The target is the bacterial mRNA interferase MazF: MSKEQTFCRGDVVLVSFPYVTEPTRTKVRPAVIIQNNVGNRFSPNLIVAAISSQLPRREYPPNLIVRQDSPEAEGTGLDGDSVIQAEVILTVPKTSVVKRLGQFNDVTMRAIDQCVKVSLGL

The starting nanobody, numbered sequentially along its chain: EVQLVESGGGLVQPGGSLTLSCAASGFTVSPYINAWYRQAPGKKRELVAGILKNGDTWYMDSVKGRFTISRDNAKNSVYLQMNSLRAEDTAVYYCAAQLRFDDDPQYWGQGTLVTVSS

Every structure and binding outcome described here is computed rather than measured.

## Mutant 1

What happens when the binder's CDR3 takes R100H and D102S together?

Prediction: The pair comes out far behind the starting design, which remains the incumbent. Binder R100 forms a salt bridge with target D79 and hydrogen bonds to D81 and S82, while binder D102 hydrogen bonds to target S52 and S53. The mutant cannot be placed reliably on MazF, and the two mutations' effects cannot be separated.

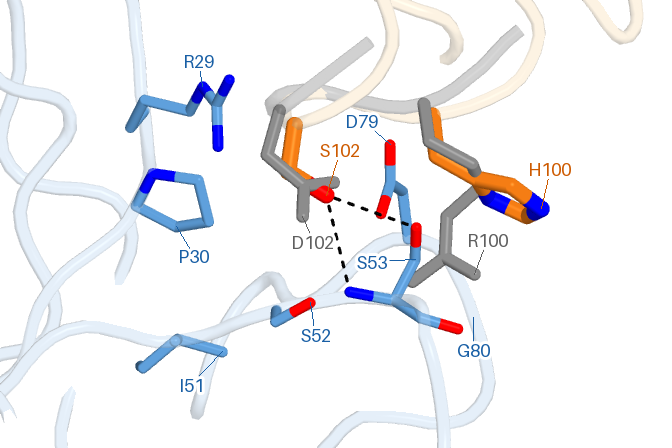
R100H and D102S near target S52, S53 and D79, with old side chains gray, new ones orange and target residues blue. These views use one predicted model apiece and draw its polar contacts as dashes; the text goes by what most predictions agree on, which may be fewer bonds.

## Mutant 2

How does a smaller aromatic ring fare in CDR2, with W58F?

Prediction: W58F is computed to be favorable and joins the incumbent. The tryptophan lies against target V28, V98 and K99, whereas the phenylalanine meets L14, V28 and V98. The compact ring may fit this hydrophobic patch better, enough to offset a lost salt bridge between binder D104 and target R25.

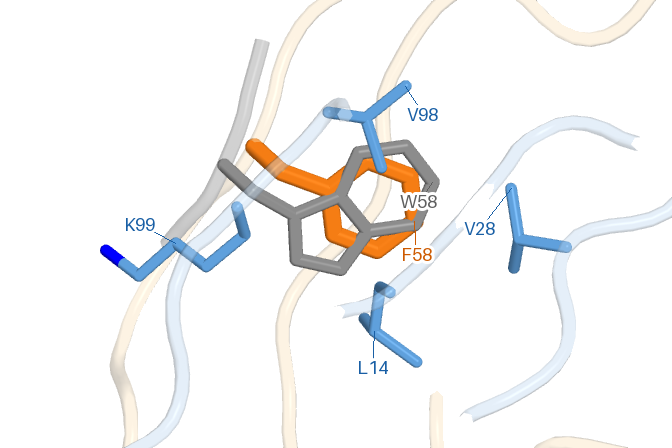
W58F beside target L14, V28, V98 and K99.

## Mutant 3

What does F101P do in CDR3?

Prediction: F101P is expected to leave affinity about the same, so the incumbent stays. Proline keeps the phenylalanine's contacts with target L14 and P30, but gives up L78, D79 and L101, including a backbone hydrogen bond to D79. A new salt bridge from binder K53 to target D79 may compensate.

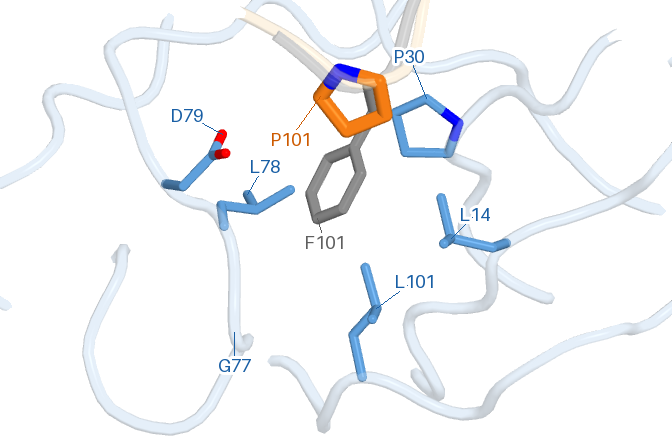
F101P among target L14, P30, L78, D79 and L101.

## Mutant 4

What follows from pairing P31N in CDR1 with D103Q in CDR3?

Prediction: This mutant comes out ahead, and both mutations are carried forward. Binder D103 only grazes the target, while Q103 hydrogen bonds to target S53. Binder I33 also gains contact with target D79, though binder F101 loses target L78. Position 31 has no stable contact in either form, which makes the glutamine the likelier contributor, but neither mutation is tested alone.

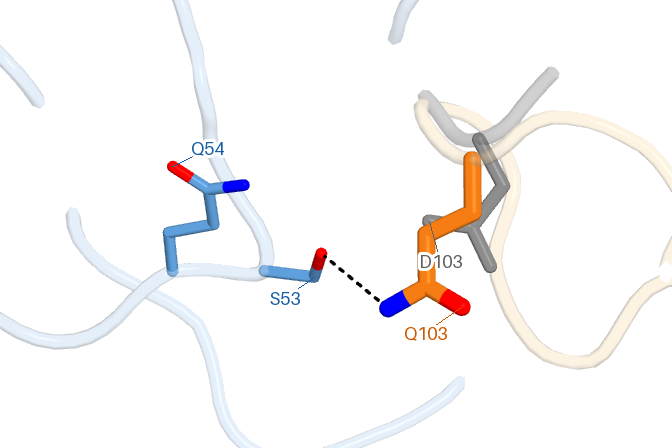
D103Q next to target S53 and Q54.

## Mutant 5

R100K keeps the positive charge in CDR3. How does it compare?

Prediction: R100K is expected to reduce affinity sharply and is not kept. Arginine pairs with target D79 and hydrogen bonds to S82 and the backbones of G80 and D81. Of the arginine's contacts, lysine retains only the one with target S53. Charge alone seems insufficient, probably because a single amine cannot reproduce the spread of donors on arginine's guanidinium group.

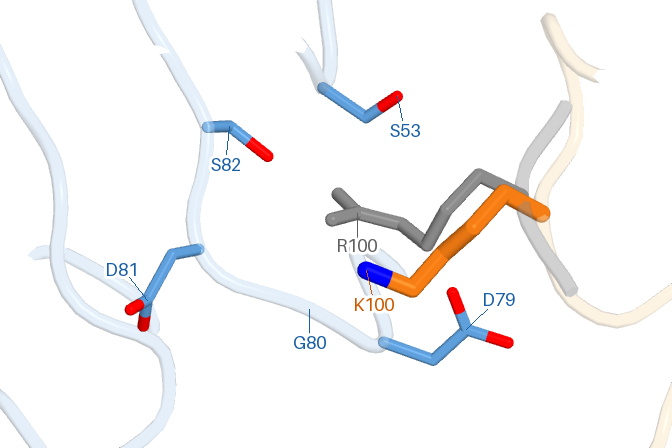
R100K with target S53, D79, G80, D81 and S82.

## Mutant 6

What if F101L replaces the CDR3 ring with a branched side chain?

Prediction: The mutation is computed to be favorable, giving a new incumbent. Leucine preserves the packing against target L14, P30 and D79 and the backbone hydrogen bond to D79, which proline lacks. Contact with target L101 goes, but binder D102 now nestles against target S52. The smaller side chain may let the loop settle more closely.

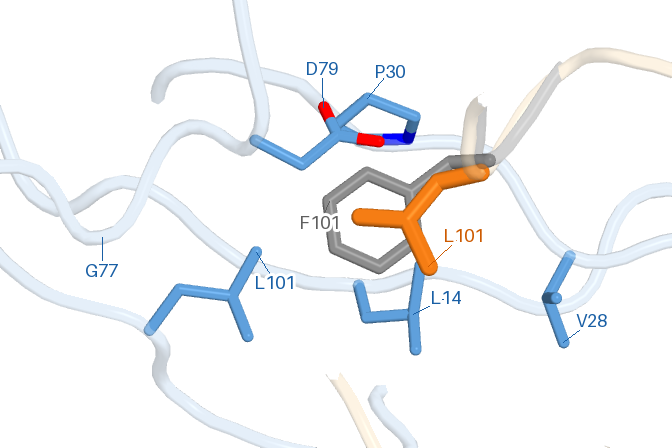
F101L amid target L14, P30, D79 and L101.

## Mutant 7

What is the effect of exchanging a CDR3 acid for its amide, D102N?

Prediction: D102N falls far behind the incumbent. Aspartate rests against target R29 and hydrogen bonds to S52 and to both the side chain and backbone of S53. Asparagine stays near the serines but bonds to the backbone of target I51 instead. This site plausibly needs a carboxylate's two accepting oxygens.

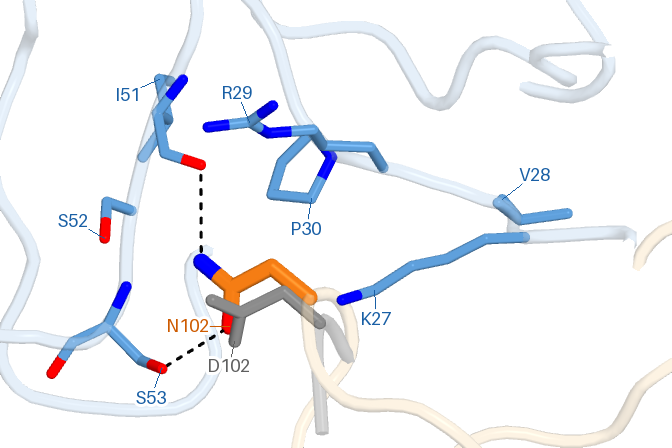
D102N near target R29, I51, S52 and S53.

## Mutant 8

Does removing a hydroxyl in CDR2, with Y59F, make a difference?

Prediction: Y59F is computed to be roughly neutral and is not adopted. Either ring merely brushes target V98, so the hydroxyl appears to add little to the interface.

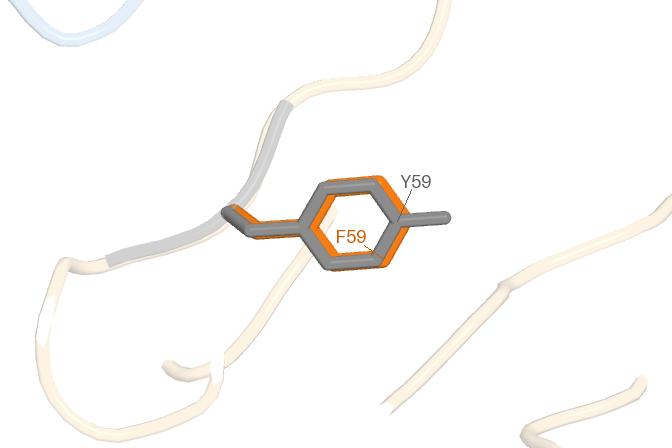
Y59F, with no target residue near enough to draw.

## Mutant 9

How does the binder respond to a charge in CDR2, from F58D?

Prediction: F58D is strongly unfavorable in the computation, so F58 stays. In the incumbent, its ring covers target L14, V28, V98 and K99. The mutant yields no trustworthy binding geometry, but a likely cause is that a short, charged side chain cannot cover this largely nonpolar surface.

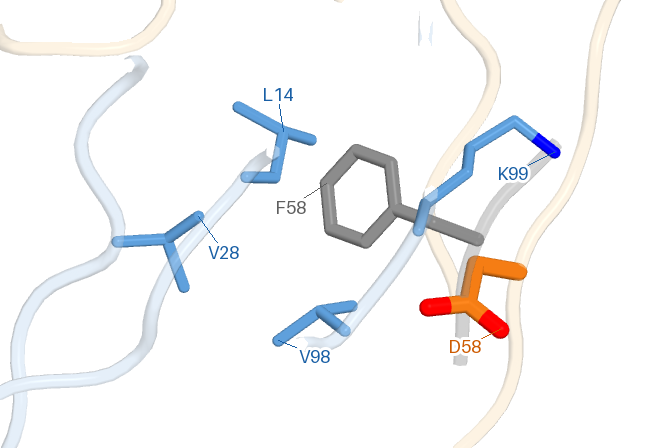
F58D with target L14, V28, V98 and K99.

## Mutant 10

Where does Y59S in CDR2 rank when combined with D102I in CDR3?

Prediction: The combination lands far behind and is dropped. Binder position 59 remains at the fringe of target V98. Isoleucine fits against target R29, P30, S52 and S53 but makes none of the aspartate's hydrogen bonds. That loss is the more plausible cause, although Y59S may contribute.

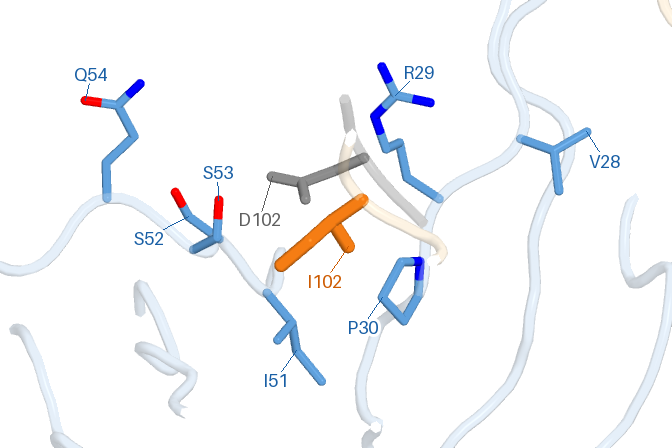
D102I beside target R29, P30, S52 and S53.

## Mutant 11

What comes of making L52R and F58L together in CDR2?

Prediction: They are expected to reduce affinity, and the incumbent stands. Binder L52 hardly reaches the target, while R52 hydrogen bonds to the backbone of target G77. However, L58 touches only target V98, losing L14, V28 and K99, and binder I33 and K53 lose their contacts with target D79. Thinner hydrophobic coverage may outweigh the new bond, though either mutation could be responsible.

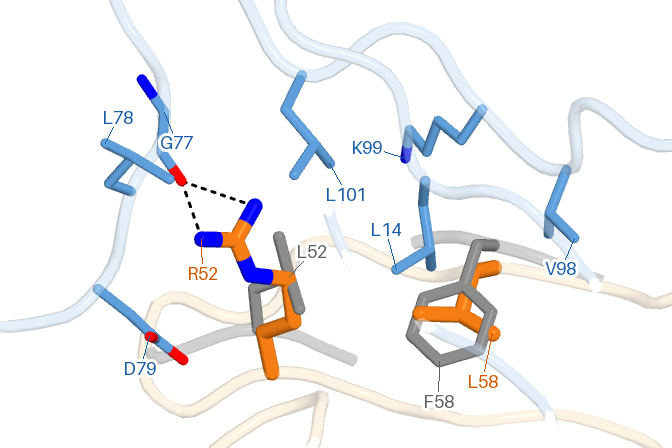
L52R and F58L near target L14, G77, V98 and K99.

## Mutant 12

How does an aromatic side chain fare in CDR3, with D102Y?

Prediction: D102Y comes out far behind and is set aside. No dependable complex emerges, so the tyrosine's contacts are unknown. Its bulky ring probably cannot reproduce the aspartate's close hydrogen bonding to target S52 and S53.

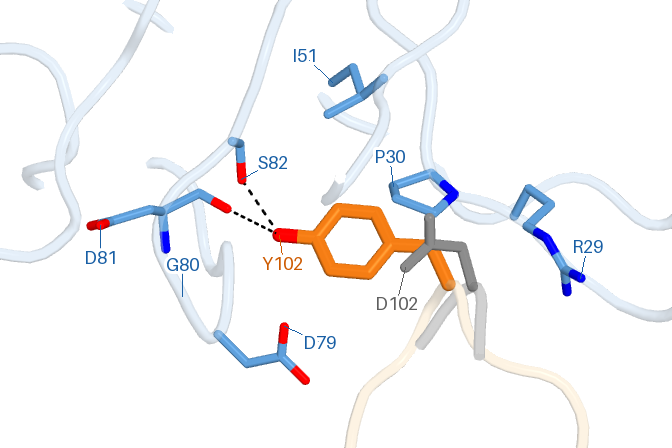
D102Y with target R29, P30, I51 and S82.

## Mutant 13

What do two small polar residues do, I33N in CDR1 and R100S in CDR3?

Prediction: The pair is computed to be highly unfavorable, and neither is retained. N33 hydrogen bonds to target D79, where isoleucine only packs. S100 bonds to target S53 but abandons the arginine's network from D79 to S82, and binder L101 loses its backbone bond to target D79. The missing arginine probably dominates, judging by R100K.

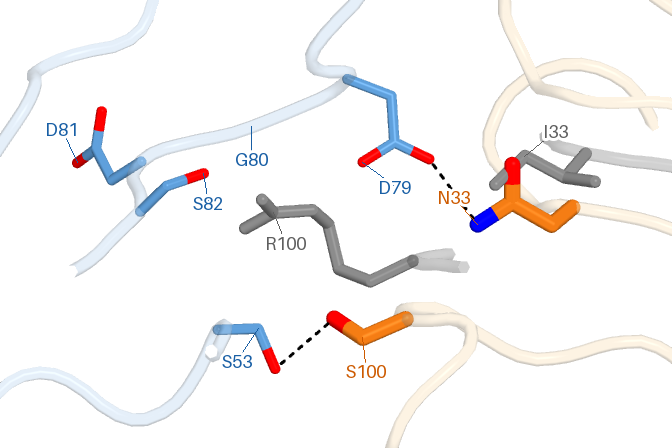
I33N and R100S near target S53, D79 and S82.

## Mutant 14

What happens when two CDR3 glutamines change, with Q98G and Q106L?

Prediction: The mutant comes out about level, leaving the incumbent in place. Neither position holds a lasting target contact before or after. Binder L101 loses target P30 and binder D102 loses target S52, and the contacts do not explain why this costs so little.

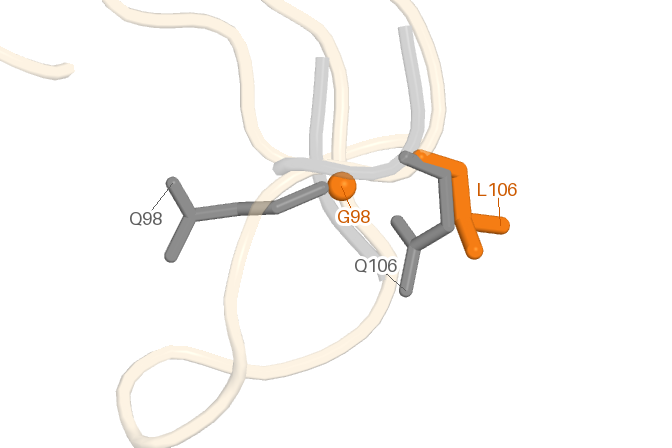
Q98G and Q106L, with no target residue within drawing range.

## Mutant 15

How do T57D in CDR2 and D102F in CDR3 perform together?

Prediction: A large drop in affinity is expected, so both are discarded. In the incumbent, T57 makes a backbone hydrogen bond to target K99, and D102 engages target S52 and S53. The mutant's placement is too uncertain to read contacts from. D102F is the natural suspect given D102Y, but the effect of T57D is unresolved.

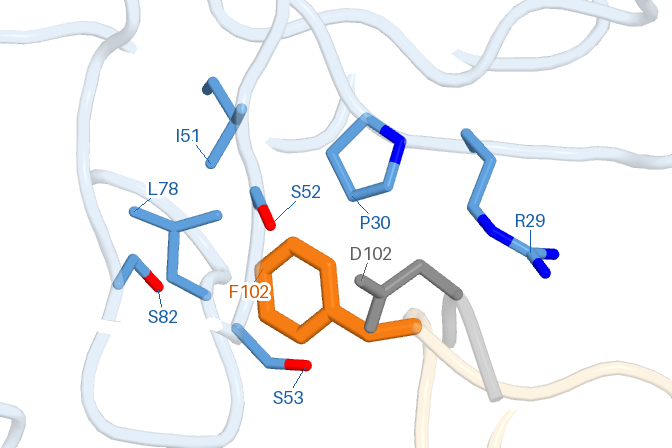
D102F among target R29, P30, S52 and S53.

## Mutant 16

What does a short, branched alcohol do in CDR3, with R100T?

Prediction: R100T finishes far behind the incumbent. Threonine touches and hydrogen bonds to target S53, but the arginine's links to D79, G80, D81 and S82 disappear. Binder I33 and L101 also let go of target D79, suggesting that arginine helps hold its neighbors against this loop.

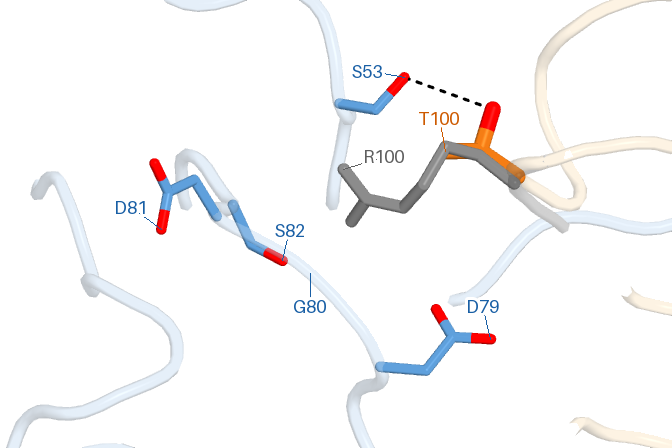
R100T with target S53, D79, G80, D81 and S82.

## What MazF wants from a binder

The best design overall carries P31N, W58F, F101L and D103Q, and comes out far ahead of the start in the prediction: EVQLVESGGGLVQPGGSLTLSCAASGFTVSNYINAWYRQAPGKKRELVAGILKNGDTFYMDSVKGRFTISRDNAKNSVYLQMNSLRAEDTAVYYCAAQLRLDQDPQYWGQGTLVTVSS

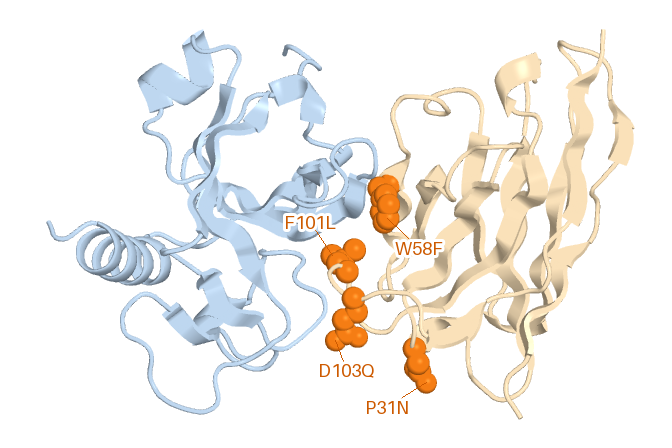
The final complex, with MazF pale blue, the binder pale orange and side chains that differ from the start as orange spheres.

The predictions favor two polar anchors in the binder's CDR3: arginine at 100 for the target stretch from D79 to S82, and aspartate at 102 for target S52 and S53. Between them, leucine at 101 is preferred over phenylalanine against target L14 and P30. Binder Q103, favored in company with N31, adds a hydrogen bond to target S53.

In CDR2, the predictions favor phenylalanine at 58 over tryptophan for the hydrophobic patch of target L14, V28 and V98, which binder framework residues L47 and M60 also help cover. Binder positions 59, 98 and 106 appear to matter less, since Y59F and the pair Q98G and Q106L change little.

The changes to avoid are an acidic residue at binder position 58 and replacement of either anchor, where even the conservative R100K and D102N are expected to reduce affinity greatly.